Mutations in a minibinder against an ArnR1-like winged helix-turn-helix protein

The target was an ArnR1-like winged helix-turn-helix domain-containing protein from unclassified Candidatus Bathyarchaeota.

Target sequence: MPRARKGVVQIRFEILEYLYYDPTPQPRTHVWRKATTLSYDDFLKHLEYLIDKGLMTEDDDGNTVISPEGREVFNKLRQVLPSIL

Starting binder sequence: MTFKEFLKEIAEKLGLEVEFFDERNYLPVAYFRLGEKHWLVVVVKKDYESIILNFAYPASKRSEDAKKKAEAVIKKFKENFEEFKEELKKEASQ

Here is the predicted structure of the unmutated complex.
């Protein structure tokens, strides 16, 4: 099997990627299961980082959505990440 | 009238900005900007019968001003959406 460890940038990119292509507001547990292979605790650290940076948000009901700024960051990252990964 | 034009009219009537993202996937997305980190997100399923209006903001921030703006957009949307759908059906049958 390929090495399972992913760097912080790739993990956060994949969370943004999932939210970019499925912008329907959805529970954080659904994002965790669909976008990552992390433990839930490790996922929460990345989720909180992304929320703190304004790249995604969560409503009062716990439904998450990518922000317009998150969409811009994802678009920039997908243009450069193949050259730095 | 297109759905983008429908949303733009609502934004103009309320003095708000709206931004559109057309994705290669099947779901168009629009954001009404309600503040620095507050949005009303509109997600449209292909059938136009499944539209999600969701007020989104960082968990650490609350804004009554942004909430009032979100409620105004939702109200305008609901008041005008059935007529918009009927106009689409009439145009499609021509």
């Amino acid at each position: 099997m390929p090495r399972a460890r992913k760097g912080v940038v790739q993990i956060r990119f994949e969370i943004l990627e999932y939210l970019y292509y499925d912008p329907t507001p959805q529970p954080r547990t659904h994002v965790w299961r669909k976008a990552t292979t992390l433990s839930y605790d490790d996922f929460l650290k990345h989720l909180e980082y992304l929320i703190d940076k304004g790249l995604m948000t969560e409503d009062d009901d716990g439904n998450t959505v990518i922000s317009p700024e998150g969409r811009e960051v994802f678009n920039k990252l997908r243009q450069v990440l193949p050259s730095i990964l | 009238m297109t759905f983008k034009e429908f949303l733009k009219e609502i934004a103009e009537k309320l003095g708000l900005e709206v931004e559109f993202f057309d994705e290669r996937n099947y779901l168009p997305v629009a954001y009404f900007r309600l503040g620095e980190k507050h949005w009303l997100v509109v997600v449209v399923k292909k059938d136009y019968e499944s539209i999600i209006l969701n007020f989104a903001y960082p968990a650490s921030k609350r804004s009554e001003d942004a909430k009032k703006k979100a409620e105004a957009v939702i109200k305008k949307f609901k008041e005008n959406f059935e007529e918009f759908k009927e106009e689409l059906k009439k145009e499609a049958s021509q």

All structures and effects described here were predicted by a model rather than measured, and real binding may differ.

The first mutant combined F21E and A56S and was predicted to weaken binding to the target. In the starting binder, F21 on the first strand lay against target R71, and A56 on the fourth strand against target T57. The mutant could not be placed on the target with confidence, so its contacts were unknown and neither mutation could be singled out. The starting design remained the current lead.

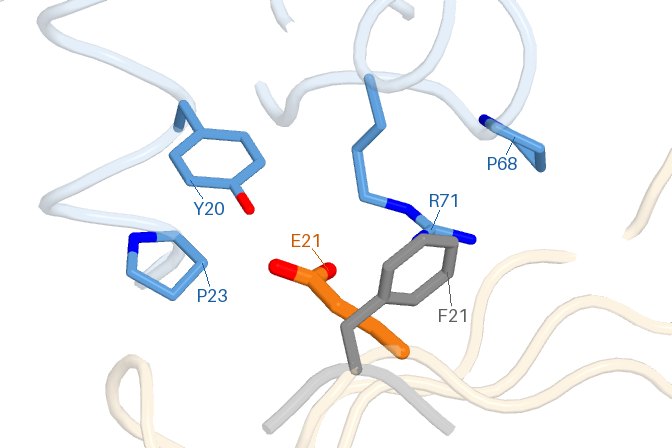
F21E is shown with target Y20, P23, P68 and R71, with the old side chain in gray, the new one in orange and target residues in blue. Only one of the repeated predictions is pictured each time, with dashes for its possible hydrogen bonds; the description keeps to bonds found in a majority of the models.

Relative to the current lead, K37R seemed to leave predicted complex formation unaffected. The lysine, in a binder loop, had no steady partner, whereas the arginine hydrogen-bonded to the backbone of target D52. Binder V43 also met target P23. These added contacts brought no evident benefit, and the mutant was set aside.

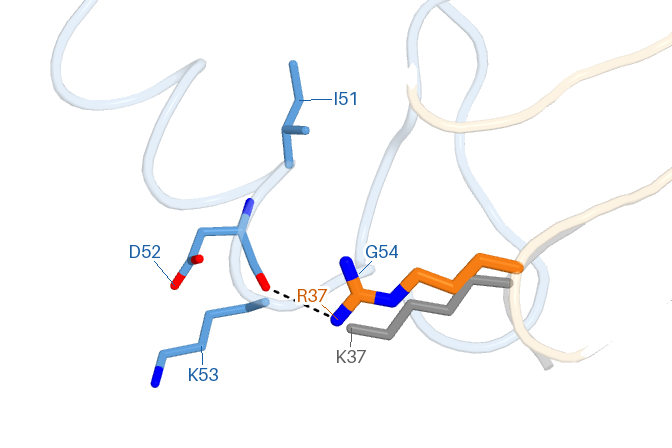
K37R is shown with target I51, D52, K53 and G54.

The binder carrying R33Y showed a loss of predicted affinity. R33, on the binder's second strand, had formed a salt bridge with target E69, which a neutral tyrosine could not replace. That may have been the cost, although the model gave no reliable complex in which to check. The arginine stayed.

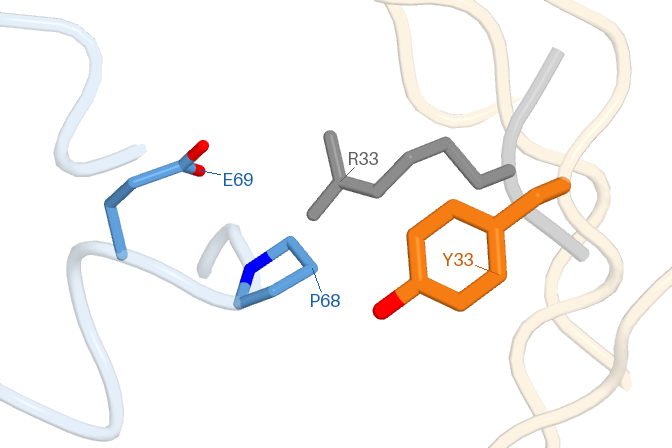
R33Y is shown beside target P68 and E69.

Together, K37R and A56V greatly strengthened predicted binding. Binder R37 hydrogen-bonded to the backbone of target I51 and D52 and rested against G54. Where the alanine had reached only target T57, the branched valine also touched E58, D59 and V65. Elsewhere, binder E23 gained a salt bridge with target R78, binder Y26 and V43 met target Y21 and P23 respectively, and binder I52 eased away from target P25. Since K37R alone had made no difference, the gain probably came from valine filling more of the space against the target's strands, perhaps with help from the arginine. This mutant became the current lead.

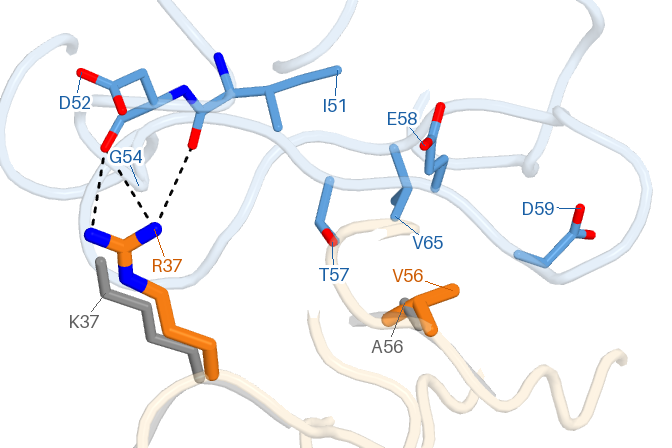
A56V and K37R are shown with target I51, D52, G54, T57, E58, D59 and V65.

Relative to the new lead, Y31D with V56H seemed to strongly disfavor complex formation in the model. Y31, on the binder's second strand, had hydrogen-bonded to target R71 and the backbone of I66 while lying against S67, P68 and R71. Aspartate offered no ring for that surface, and histidine was bulkier and more polar than the valine beside target V65. With no dependable structure for the mutant, either could have been responsible, and neither was kept.

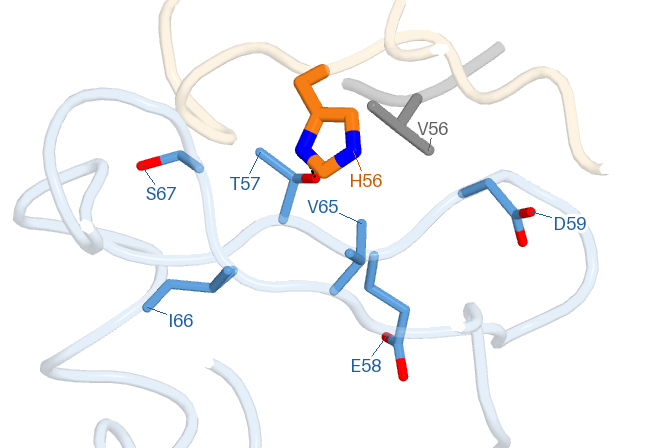
V56H is shown with target T57, E58, D59, V65, I66 and S67.

Compared with the current lead, the binder carrying I52F showed a gain in computed affinity. The isoleucine, on the fourth strand, had only grazed target T24 and P25, while the phenylalanine settled against both. Aromatic rings often sit well on proline, and the longer side chain probably closed a gap to this target loop. I52F was carried forward.

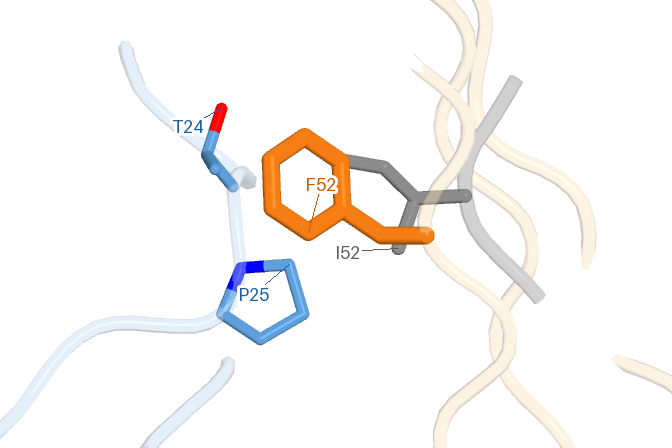
I52F is shown beside target T24 and P25.

E23K was predicted to weaken binding severely. The glutamate, in a binder loop, had leaned on target Y20 and hydrogen-bonded to it. No trustworthy arrangement emerged for the mutant, but reversing the charge near target R71 and R78 plausibly turned attraction into repulsion. The current lead stood.

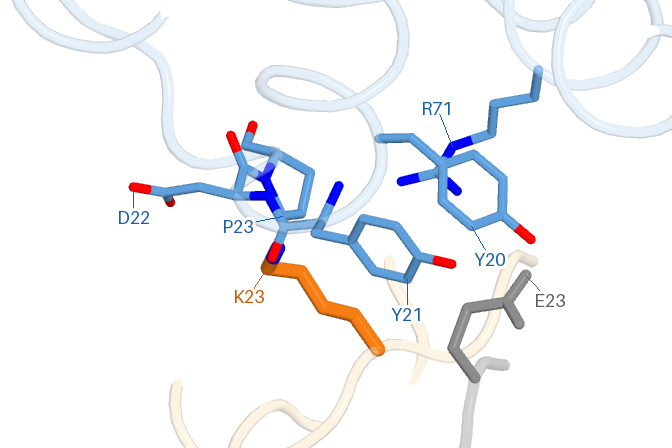
E23K, laid onto the earlier design's pose, is shown with target Y20, Y21, D22, P23 and R71.

Y31L appeared to strongly disfavor the modelled complex and was dropped. Leucine was hydrophobic, but it lacked both the hydroxyl that had bonded to the backbone of target I66 and the flat ring that had covered S67, P68 and R71. Its own contacts were uncertain. This single mutation suggested that hydrophobic bulk alone was not enough at binder position 31.

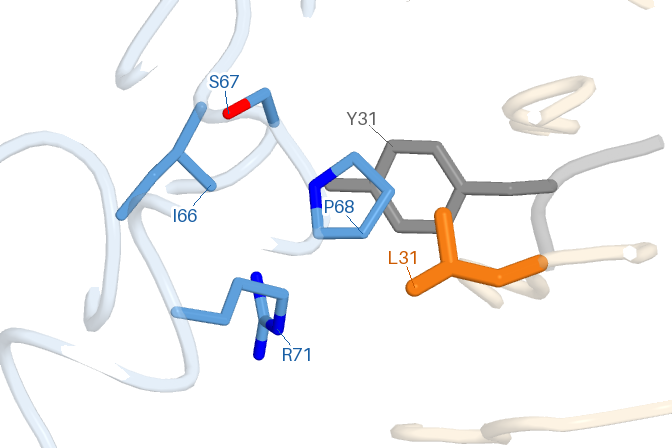
Y31L is shown with target I66, S67, P68 and R71.

The binder carrying F21Y and F55K showed a large loss of predicted affinity. Binder F21 had touched target P68 and R71, and the tyrosine kept only R71. On the fourth strand, F55 had skimmed target E58, D59 and D60, and the lysine brushed only D59. A binder loop also shifted: E23 lost its hydrogen bond to target Y20, L27 left target P23, and Y26 moved from target Y21 to D22, P23 and T24. The loss could not be assigned to either mutation, and both were discarded.

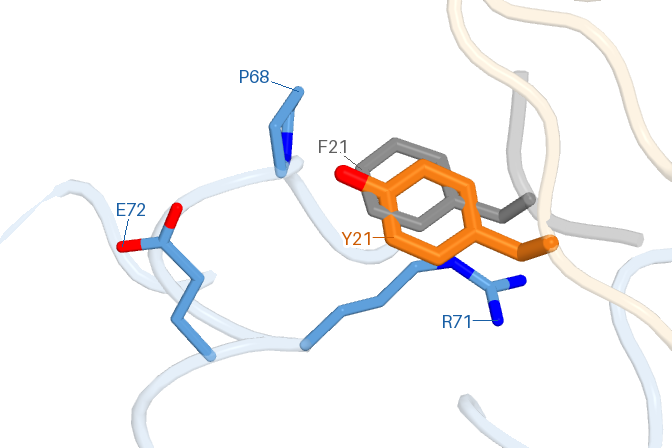
F21Y is shown with target P68, R71 and E72.

R62Y left predicted binding essentially unchanged and was not adopted. The arginine, in a binder loop, had scarcely reached target D60, and the tyrosine found no lasting partner, as might be expected at the edge of an interface. Binder Y26 traded target Y21 for D22 and P23. Binder E23 lost its contacts with target Y20 at no apparent cost, suggesting that this pairing was dispensable.

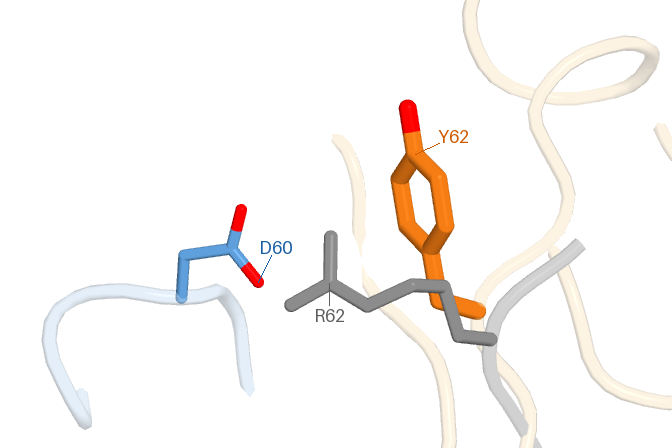
R62Y is shown with target D60.

Relative to the current lead, E23G seemed to disfavor complex formation in the prediction. Glycine made no steady contact where the glutamate had met target Y20. Neighboring binder residues rearranged along target Y21 to T24, and binder R37 lost its bond to target D52. Because parting from Y20 had been tolerated before, the missing negative charge or a floppier loop was a likelier cause. The glutamate was retained.

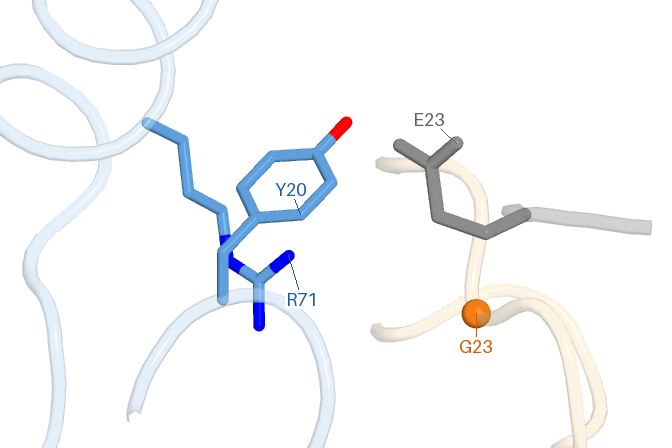
E23G is shown with target Y20 and R71.

The binder carrying V29L and V43I showed a gain in predicted affinity. Each mutation added one carbon to a hydrophobic side chain. On the second strand, L29 touched target P23 as the valine had, while on the third, binder position 43 shifted from target T24 and P25 to P23 and T24. Binder Y26 also moved from target Y21 onto P23 and T24, and binder E23 left target Y20. A snugger fit around this target loop may have explained the gain, though the two contributions were not separated. Both mutations joined the current lead.

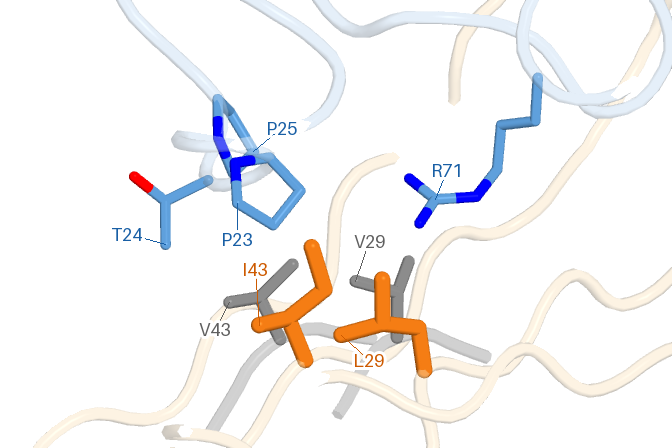
V43I and V29L are shown with target P23, T24, P25 and R71.

F21I with F52Y greatly weakened modelled binding. The isoleucine lost the ring's hold on target P68 and R71. The tyrosine kept target P25 and reached D59 with a hydrogen bond, but gave up T24. Binder E19, F20 and D22 picked up contacts with target P68 or R71, while binder E23 lost a salt bridge to R71, and binder Y26 and Y31 lost some packing. The new contacts apparently did not compensate, whichever mutation did the harm, and neither was kept.

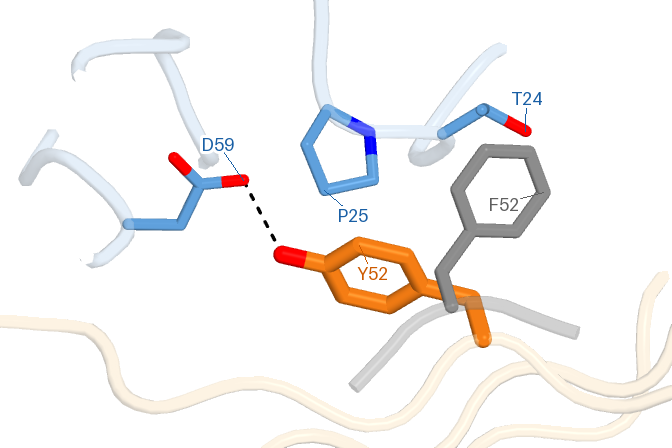
F52Y is shown with target T24, P25 and D59.

Against the current lead, Y31H was predicted to strongly disfavor complex formation. The tyrosine had bonded to the backbone of target I66 and lain over S67 and P68, whereas the mutant's placement was unreliable. Histidine, although aromatic and able to hydrogen-bond, was probably too short to do both jobs, a shortcoming it shared with leucine and aspartate. Binder Y31 stayed.

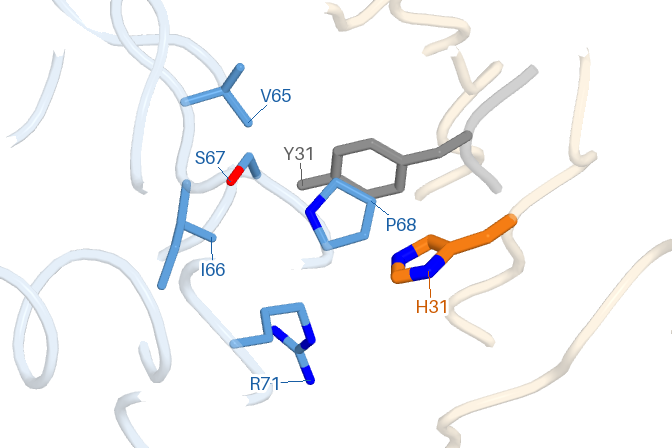
Y31H is shown with target V65, I66, S67, P68 and R71.

The binder carrying W39K showed a steep loss of computed affinity. From the third strand, the tryptophan had spanned target T57, S67 and P68. The model could not settle on a complex for the mutant, but a thin, charged lysine was presumably a poor substitute for that broad ring system. The current lead was unchanged.

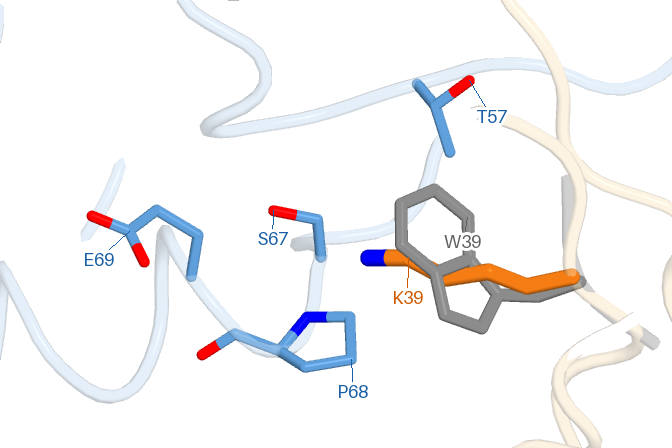
W39K, laid onto the earlier design's pose, is shown with target T57, S67, P68 and E69.

V56A with Y57T sharply weakened predicted binding. Alanine only skimmed target T57, E58, D59 and V65, where valine had fitted closely. Next to it on the binder's fourth strand, threonine preserved the backbone hydrogen bonds to target T57 and E58 but lost the tyrosine's packing and hydrogen bond with target D60. Binder F55 and R62 closed in on D60 instead. The result agreed with the earlier case for valine, although losing the tyrosine may also have mattered. The pair was dropped.

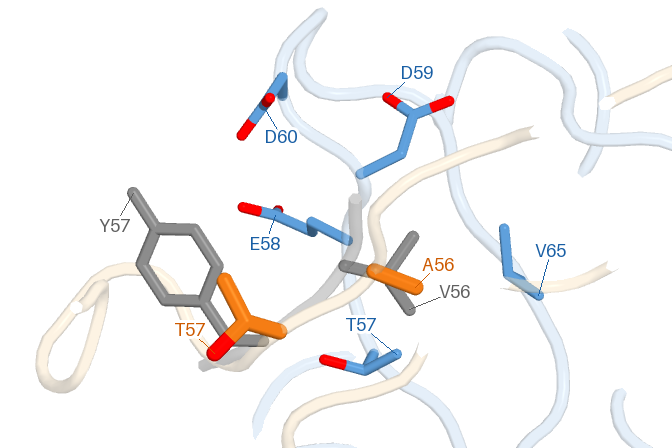
Binder mutations V56A and Y57T are shown with target T57, E58, D59, D60 and V65.

Relative to the current lead, F21V with E23I seemed to strongly disfavor the computed complex. The valine retained target R71 but not P68. The glutamate had lain against target R71 in a salt bridge, whereas the uncharged isoleucine merely brushed Y20 and R71. Binder Y31 gained a hydrogen bond to R71, but this apparently did not offset the losses. Either mutation could have contributed, and neither was adopted.

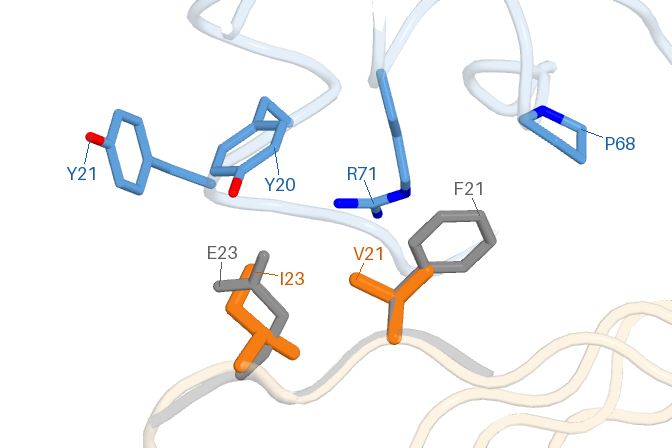
E23I and F21V are shown with target Y20, Y21, P68 and R71.

The binder carrying F52D showed a large loss of expected affinity and was set aside. The ring had covered target T24 and P25, while the aspartate hardly reached T24. Binder I43 lost target P23 and binder N54 lost its hydrogen bond to target D59, although binder R33 regained its salt bridge with target E69. A short acidic side chain probably left the proline poorly covered and may have been repelled by D59.

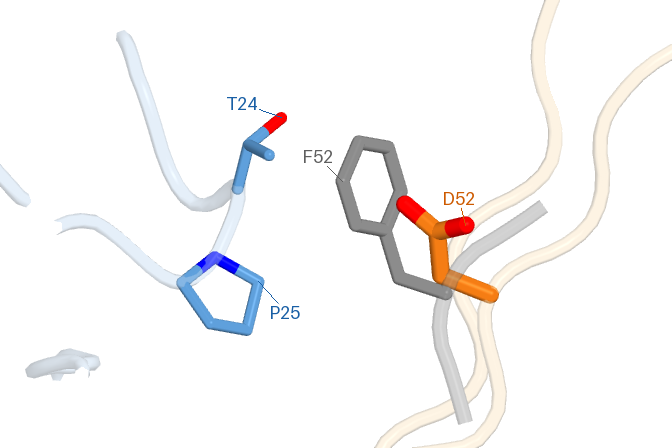
F52D is shown beside target T24 and P25.

The best design overall carried V29L, K37R, V43I, I52F and A56V. It was predicted to bind far better than the start, and its interface was modelled with confidence.

Final binder sequence: MTFKEFLKEIAEKLGLEVEFFDERNYLPLAYFRLGERHWLVVIVKKDYESIFLNFVYPASKRSEDAKKKAEAVIKKFKENFEEFKEELKKEASQ

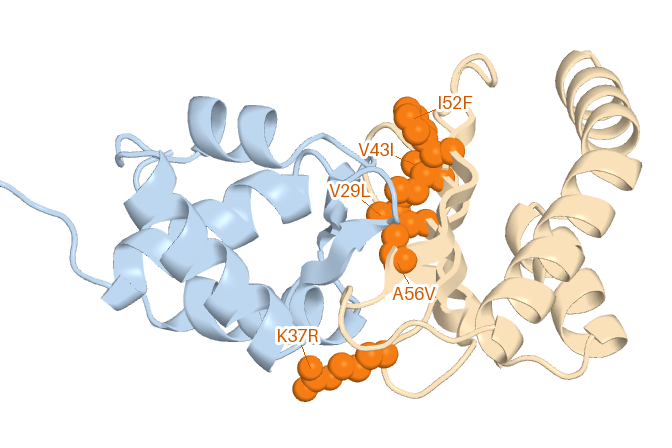
The whole final complex is shown with the target in pale blue, the binder in pale orange and the side chains that differ from the start as orange spheres.

The predictions favored close, largely hydrophobic cover of three parts of the target. Around target P68, they preferred large aromatic binder residues: tyrosine at 31, which also bonded to the backbone of target I66, tryptophan at 39, and probably phenylalanine at 21, which was only ever changed alongside another residue. Over the target loop from P23 to P25, they favored phenylalanine at binder position 52 and the pairing of leucine at 29 with isoleucine at 43. Along target T57 to D60, they favored valine at binder position 56, flanked by the hydrogen bonds of binder N54 and Y57.

Among the binder's charged positions, the predictions favored keeping glutamate at 23, near target R71, and arginine at 33, while single changes at 37 and 62 mattered little. They argued against shrinking the interface's aromatic rings, replacing them with charged side chains, or removing or reversing the negative charge at binder position 23.